# Reshaping an antibody interface with a fungal ABM domain protein

The target was an ABM domain-containing protein from Leotiomycetes: MSSEVHVVAIITPAPGKETRVRELLSGLADNVKKHETDVSKYQLFEQYDGQGGNVFVVEEIYKDKSTYDAHFKTEYFQKLGEIFPKEGVLAAPLDIKTIKPVGGFATR

The starting binder was an antibody Fv: VH: EVTLKESGPALVKPTQTLTLTCTFSGFSLSTPKVGVGWIRQPPGKALEWLANINWNDEKYYNPSLKNRLTISKDTSKNQVVLTMTNMDPVDTATYYCARSALNYFGVWGQGTMVTVSS VL: DIQMTQSPSSLSASVGDRVTITCLASEDIDYKLAWYQQKPGKAPKLLIYAFLWLQSGVPSRFSGSGSGTDYTLTISSLQPEDFATYYCQQSLSLPLTFGGGTKVEIK

Modelled complex:
């Protein structure tokens, strides 16, 4: 049994705020790469086929629950909790799903 | 602007059926991942979740009350209806409807007080 | 069912005080936690969802923290309009459950 924590986060920008959300999430991903070395995946995706607006998706893999919990305690993550509502950039609550591999493959 | 308003009787006798209507505006229950929930609060007491109905017509009930509750929606009227059978004085409470997303209740109606008394 | 226990049940504080309210879940709720504010005679108002994310229009003096079973709402500098009852709610599993509330009163 893997101790890894797999996460998919879905972020819904407010209309007209897509560029700003991309900037903030890109900055977060850069900080995770630099400072959270036990996070093996933190990849930002942007939808291109939405029928009322595109969402962002982050695919995340943490070494274990401790690594996952530590992510939420980082200053740069906590700062987004202040920035997002201050700038009004989200149209819906952040959707964070913890998932597990049940089939298929990740890389060849 | 999103608003919700509860309507129904203020007084119900024991054993009667309570029917409450939530009328809302500023959103549609055809929007994916949106729902409406019902929550009650006895005077001076904590909040209790009753039921939810989602855009895809999936319905969820508090299991402690499941046999007494029925929730339905009329998307064309922007209404959700809650029916609660066999009312008892312990069911006296303020009843709220609220817009839900991801099981969070972001916008609430003003509430309606329902008293169950002879 | 997941039980939510709030502490304290009430507290008295002065304007400008830092106030901390604790919510304990009977099992790990994986950050699926909301905080609501309710003033007398009014409906609850969502303050925080997913343990730390402020709802739009909520002042930045409100913040959330915690993990696992233990969560905290903090008001960094209490204002006159913050005297209210606060409720936590877990959103992980049905039935959705609320804490018993914490009443914040003026000292």
């Amino acid at each position: 049994m893997s101790s890894e924590v797999h996460v998919v986060a879905i972020i819904t920008p407010a209309p007209g705020k897509e560029t700003r959300v991309r900037e903030l999430l890109s900055g977060l991903a850069d900080n995770v790469k630099k400072h959270e070395t036990d996070v093996s995946k933190y990849q930002l995706f942007e939808q291109y086929d939405g029928q009322g607006g595109n969402v962002f998706v982050v695919e995340e893999i943490y070494k274990d629950k401790s690594t996952y919990d530590a992510h939420f305690k980082t200053e740069y993550f906590q700062k987004l909790g202040e920035i997002f509502p201050k700038e009004g950039v989200l149209a819906a609550p952040l959707d964070i799903k913890t998932i597990k591999p049940v089939g298929g493959f990740a890389t060849r | 602007e999103v608003t919700l308003k509860e309507s129904g009787p203020a007084l119900v006798k024991p054993t009667q059926t309570l029917t409450l209507t939530c009328t809302f505006s500023g959103f549609s229950l055809s929007t994916p991942k949106v729902g409406v929930g019902w929550i009650r609060q006895p005077p001076g007491k904590a909040l209790e979740w009753l039921a939810n109905i989602n855009w895809n017509d999936e319905k969820y009930y508090n299991p402690s009350l499941k046999n007494r509750l029925t929730i339905s929606k009329d998307t064309s009227k922007n209404q959700v209806v809650l029916t609660m059978t066999n009312m008892d004085p312990v069911d006296t409470a303020t009843y709220y409807c609220a817009r839900s997303a991801l099981n969070y209740f972001g916008v609430w109606g003003q509430g309606t007080m329902v008293t169950v008394s002879s | 069912d997941i039980q939510m226990t709030q502490s304290p049940s009430s507290l008295s504080a002065s304007v400008g005080d830092r106030v901390t309210i604790t919510c304990l879940a009977s099992e790990d709720i994986d950050y699926k936690l909301a905080w609501y504010q309710q003033k007398p005679g009014k409906a609850p108002k969502l303050l925080i969802y997913a343990f730390l994310w402020l709802q739009s229009g909520v002042p930045s003096r409100f913040s959330g923290s915690g993990s696992g079973t233990d969560y905290t709402l903090t008001i960094s500098s209490l204002q006159p309009e913050d005297f209210a009852t606060y409720y936590c709610q877990q959103s992980l599993s049905l039935p959705l459950t609320f804490g018993g509330g914490t009443k914040v009163e003026i000292k």

Heavy and light chain residues carry the prefixes H: and L:, target residues carry none, and numbering is sequential along each chain. Every structure and change in binding described here was predicted, not measured.

The site combined a helical face, bearing the aromatic residues Y68, F72, F77 and F84, with a loop and strand running from L90 to T98. CDR-L1 and CDR-L2 lay mainly against the helices, while the heavy chain met P93 and D95. Each mutant was built from and compared with the incumbent, the best design so far.

## The P93 loop and its surroundings

The first mutant combined L:D30T, L:Y49R and L:F51Y. L:D30 had hydrogen-bonded to Y68 and T98, and L:F51 had rested on F72. The framework residue L:Y49 had covered P93 and L94, hydrogen-bonding to the latter's backbone. With these swaps introduced, predicted affinity fell sharply. No reliable pose emerged, so no individual contact could be blamed.

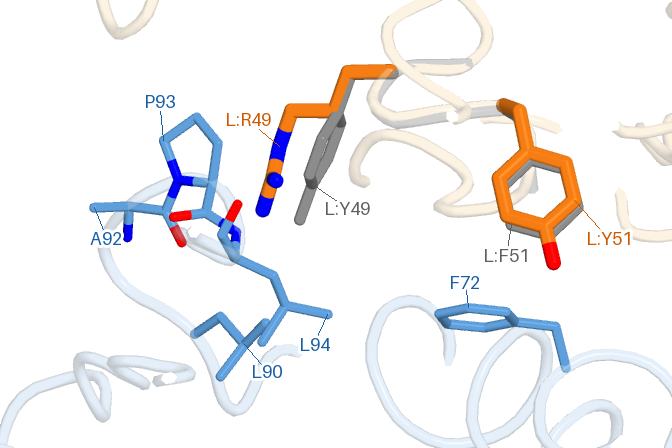
L:Y49R and L:F51Y overlaid on the earlier pose near F72, P93 and L94, with old side chains gray, new ones orange and target residues blue. Here and below, any dashes link polar atoms that lie close in one sampled model; some don't hold up in repeat predictions, and the text doesn't count them.

Next came H:L102I, at a CDR-H3 leucine touching P93 and D95. Predicted binding was essentially unaffected, and the incumbent stayed. Isoleucine kept only the D95 contact, and the salt bridge from H:K33 to D95 disappeared, suggesting that neither lost interaction contributed much.

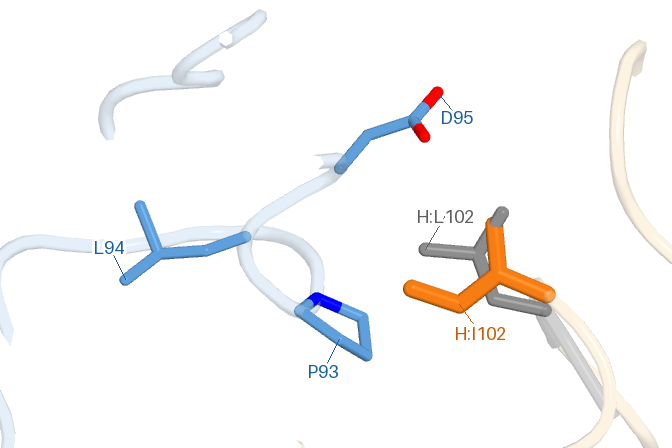
H:L102I beside P93, L94 and D95.

H:K33W, L:Y49V and L:Q55V replaced that bridging lysine, the tyrosine over P93 and L94, and a glutamine grazing P85. The model said the trio weakened the interface. H:W33 and L:V55 found no steady partner, and L:V49 only brushed P93. Valine was plausibly too short to stand in for the ring, though its effect was not isolated.

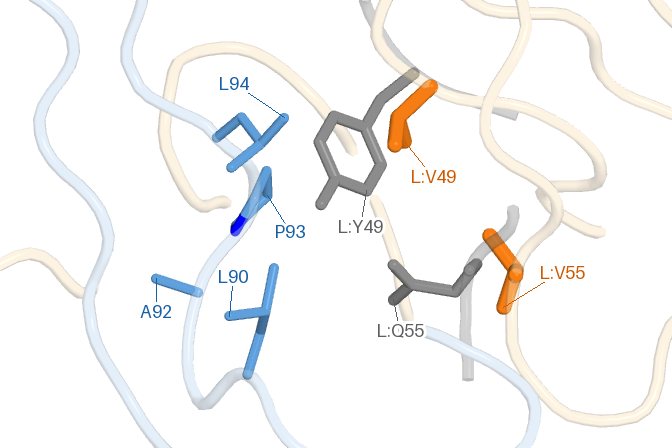
L:Y49V and L:Q55V with L90, A92, P93 and L94.

H:K33Y, L:D30Y and L:L54Q changed the partners of D95, of Y68 and T98, and of P85, respectively. Against the incumbent, the predicted outcome was a loss. H:Y33 made no lasting contact and L:Y30 merely skimmed T98, although L:Q54 still met P85 and L:L52 gained F72. Losing the aspartate's hydrogen bonds may have contributed.

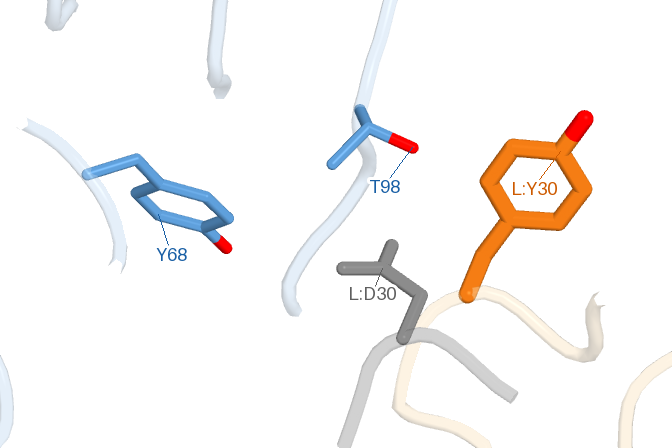
L:D30Y beside Y68 and T98.

H:A101Q lengthened a CDR-H3 alanine that sat against P93. With glutamine in place, predicted affinity rose, and this mutant became the incumbent. H:Q101 still touched P93, while the H:K33 salt bridge was lost. A longer side chain might have covered the proline better, but the contacts did not explain the gain.

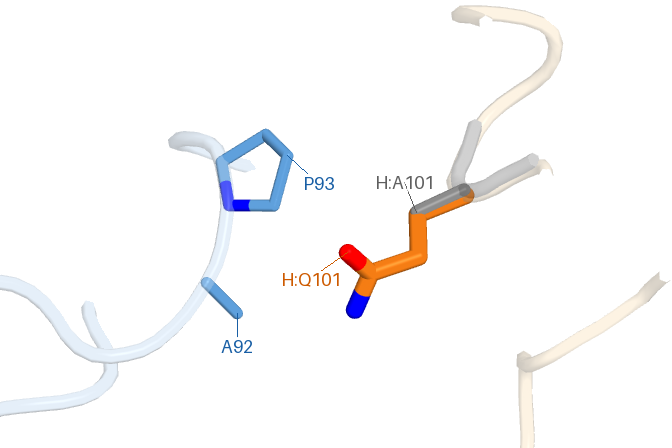
H:A101Q beside A92 and P93.

## The aromatic helical face

L:D28E, L:L52E and L:W53L were examined together. L:D28 had formed a salt bridge with K65, L:L52 had leaned on F77, and L:W53 had nestled among F77, L80, G81, F84 and L94. Predicted binding was greatly diminished, and the complex could not be placed with confidence. Adding charge and removing a ring beside this hydrophobic patch were both plausible causes.

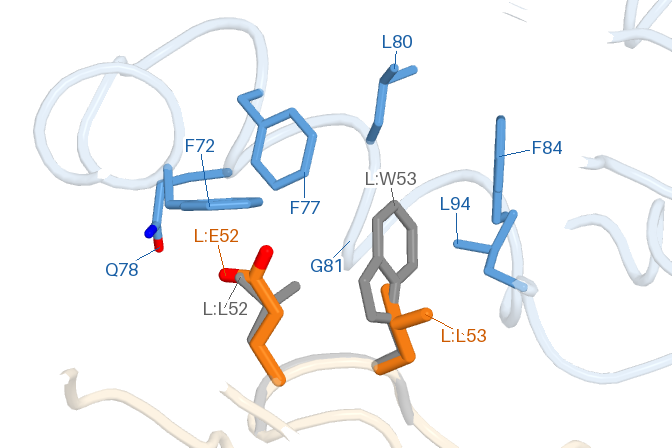
L:W53L and L:L52E overlaid on the earlier pose near F77, L80, G81, F84 and L94.

L:Y31W enlarged a CDR-L1 tyrosine that lay against Y68 and F72 and hydrogen-bonded to D69. According to the model, the swap severely weakened the interface. Yet tryptophan touched all three residues and kept a hydrogen bond to D69. The contacts left the loss unexplained, though the larger ring may have fitted awkwardly.

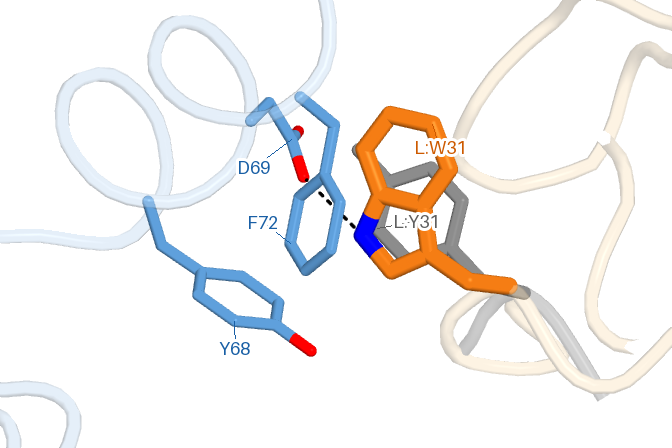
L:Y31W with Y68, D69 and F72.

H:P32K and H:G35A, at CDR-H1 positions without steady target contacts, accompanied L:W53F in the patch around F77 and F84. The computed result was a gain, and all three swaps joined H:A101Q in the incumbent. Phenylalanine kept all of tryptophan's partners, while H:Y104 gained P93 and L:L52 gained Q78. H:K32 and H:A35 still had no steady partners, but indirect effects were possible, so this mutant alone could not assign credit.

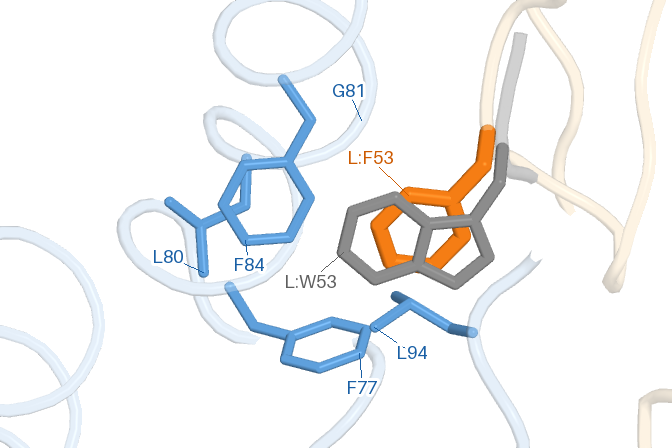
L:W53F among F77, L80, G81, F84 and L94.

L:F53N put a small polar amide in place of the ring that contacted this patch. Once it was introduced, predicted affinity fell steeply. Asparagine barely reached G81 and L94 and lost the other partners, probably leaving their nonpolar surface poorly covered.

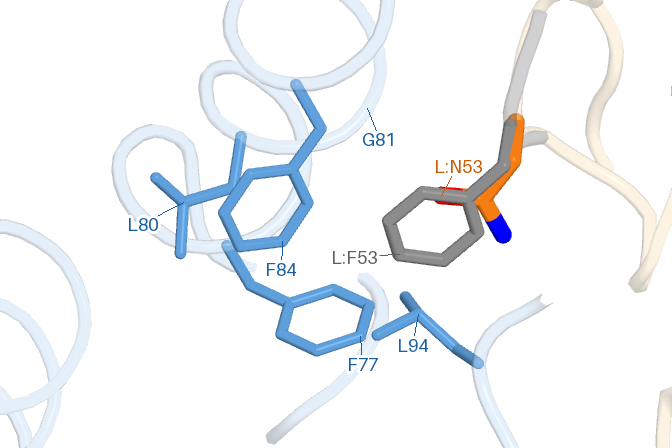
L:F53N with F77, L80, G81, F84 and L94.

The next mutant carried H:Q101H at the P93 contact, L:D30N at the hydrogen bonds to Y68 and T98, and L:L52F against F77 and Q78. Modelled binding was diminished. Each position kept its partners, and L:F52 added G81, but L:N30 no longer packed against Y68. L:F53 also lost L80, and L:L54 lost a backbone hydrogen bond to G81, hinting that extra bulk had shifted CDR-L2.

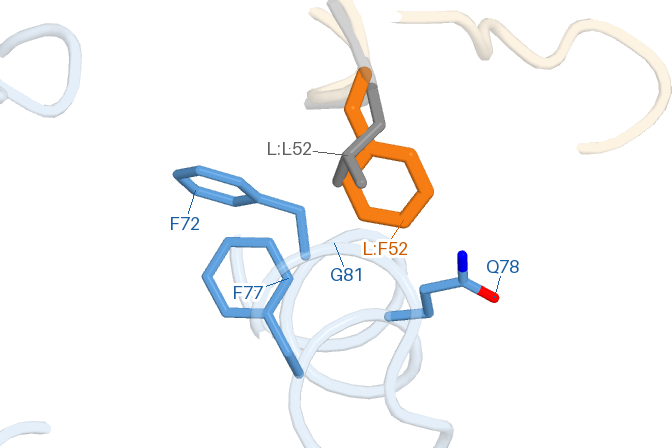
L:L52F near F72, F77, Q78 and G81.

L:F53W restored tryptophan where phenylalanine touched F77, L80, G81, F84 and L94, leaving the heavy chain swaps in place. The model indicated a weaker interface. Tryptophan reached the same residues, but the contact between L:L52 and Q78 vanished, as did the bond between L:L54 and G81. This reversal isolated a benefit of phenylalanine, whose smaller ring probably let its neighbours settle against the helix.

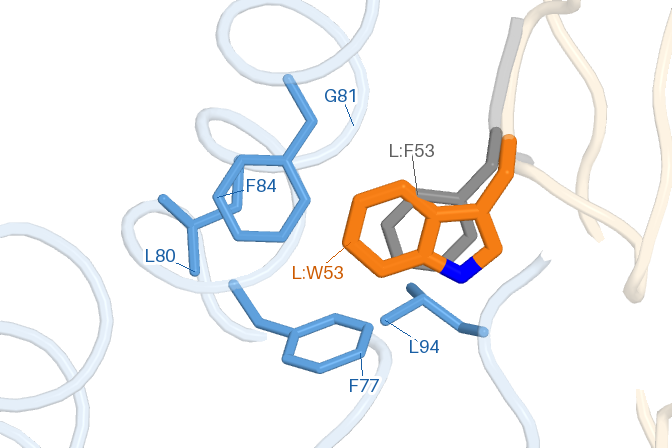
L:F53W among F77, L80, G81, F84 and L94.

L:L54Y altered the leucine whose backbone bonded to that of G81. Relative to the incumbent, the prediction was a loss. Tyrosine preserved the bond and added packing against G81 and E82, so the contacts offered no clear cause. Touching more of the target did not guarantee a better design.

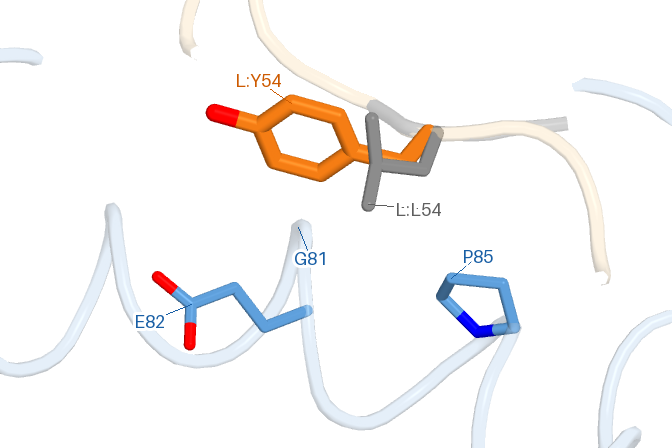
L:L54Y beside G81, E82 and P85.

## CDR-L1 and the heavy chain periphery

L:D28Y, L:Y31W and L:Q55M replaced the aspartate paired with K65, the tyrosine on Y68, D69 and F72, and the glutamine grazing P85. With these swaps, computed affinity fell. L:Y28 traded the salt bridge for packing on K65 and D69 and a hydrogen bond to D69. L:W31 added K73, L:L52 added G81, and L:M55 still grazed P85. Meanwhile H:Y104 lost P93 and L:D30 lost its bond to T98. Tryptophan was a likely contributor, given its earlier showing alone.

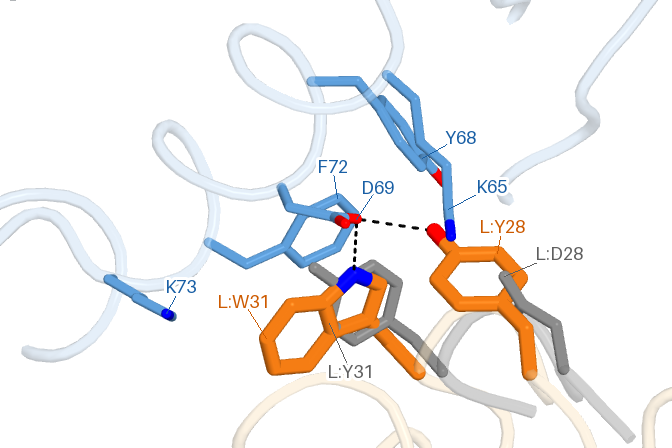
L:Y31W and L:D28Y with K65, Y68, D69, F72 and K73.

H:N54D placed a negative charge at a CDR-H2 position with no steady target contact. Predicted binding was about unchanged, and the swap was not kept. Aspartate found no partner either, presumably lying too far away to matter.

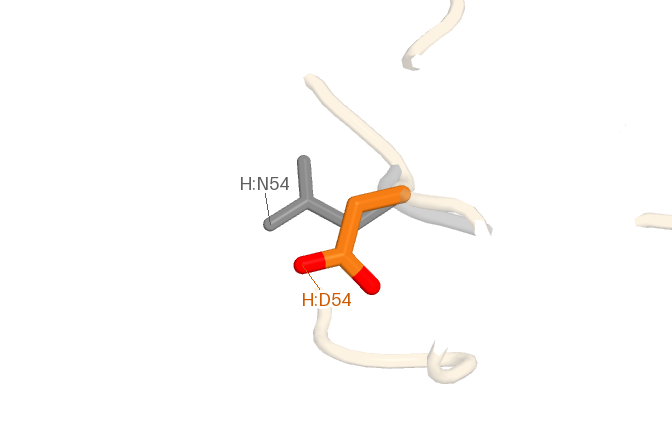
H:N54D, with no target residue near enough to be drawn.

L:Y31M exchanged the tyrosine on Y68, D69 and F72 for a flexible, nonpolar side chain. The model said this greatly weakened the interface. Methionine retained Y68 and F72 but lost both packing and hydrogen bonding with D69, which L:S67 now touched. Together with the tryptophan result, this suggested that the site favored tyrosine's particular combination of ring size and hydroxyl placement.

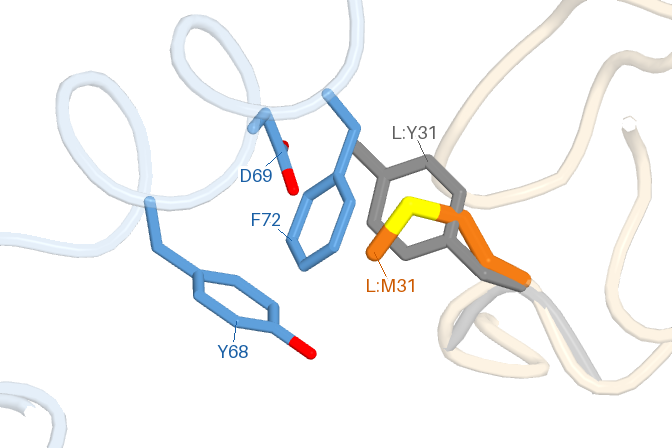
L:Y31M with Y68, D69 and F72.

H:K33N and H:E58R, at positions without steady contacts in the incumbent, came with L:D30N at the partner of Y68 and T98. The predicted outcome was a wash, and the incumbent stayed. The heavy chain positions remained unengaged, while L:N30 kept both hydrogen bonds but lost its packing on Y68. Hydrogen bonding therefore seemed more important here than charge, and the earlier loss involving L:D30N more likely came from its companion swaps.

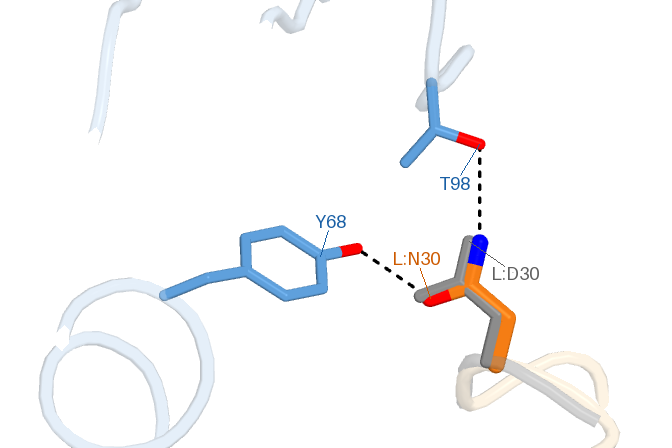
L:D30N beside Y68 and T98.

## The whole interface

The best design carried H:P32K, H:G35A, H:A101Q and L:W53F, had a confidently modelled interface, and was predicted to bind far better than the start: VH: EVTLKESGPALVKPTQTLTLTCTFSGFSLSTKKVAVGWIRQPPGKALEWLANINWNDEKYYNPSLKNRLTISKDTSKNQVVLTMTNMDPVDTATYYCARSQLNYFGVWGQGTMVTVSS VL: DIQMTQSPSSLSASVGDRVTITCLASEDIDYKLAWYQQKPGKAPKLLIYAFLFLQSGVPSRFSGSGSGTDYTLTISSLQPEDFATYYCQQSLSLPLTFGGGTKVEIK

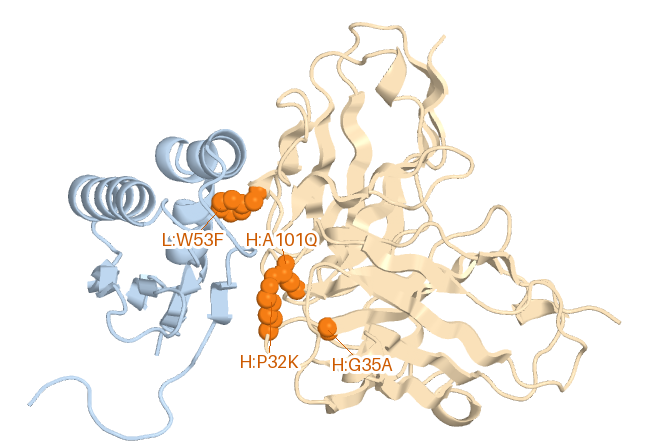
The final complex, with the target pale blue, the binder pale orange and side chains that differ from the start as orange spheres.

The predictions favored two carefully sized light chain rings: L:Y31, lying on Y68 and F72 while hydrogen-bonding to D69, and L:F53, covering the hydrophobic patch around F77, F84 and L94. Beside L:F53, they supported keeping L:L52 and L:L54, along with the backbone bond to G81. At P93 they preferred H:Q101 to alanine and accepted leucine or isoleucine next door.

The best design also kept L:D28 paired with K65, L:D30 bonded to Y68 and T98, L:K32 bonded to the I96 backbone, and the rings of L:Y49 and L:F51 on P93 and F72. None was tested alone, so their individual importance remained uncertain.

The predictions argued against tryptophan at either L:Y31 or L:F53, methionine at the former, a small polar residue at the latter, and tyrosine at L:L54. Overall, they favored a snug fit with hydrogen bonds preserved over bulk that merely added contacts.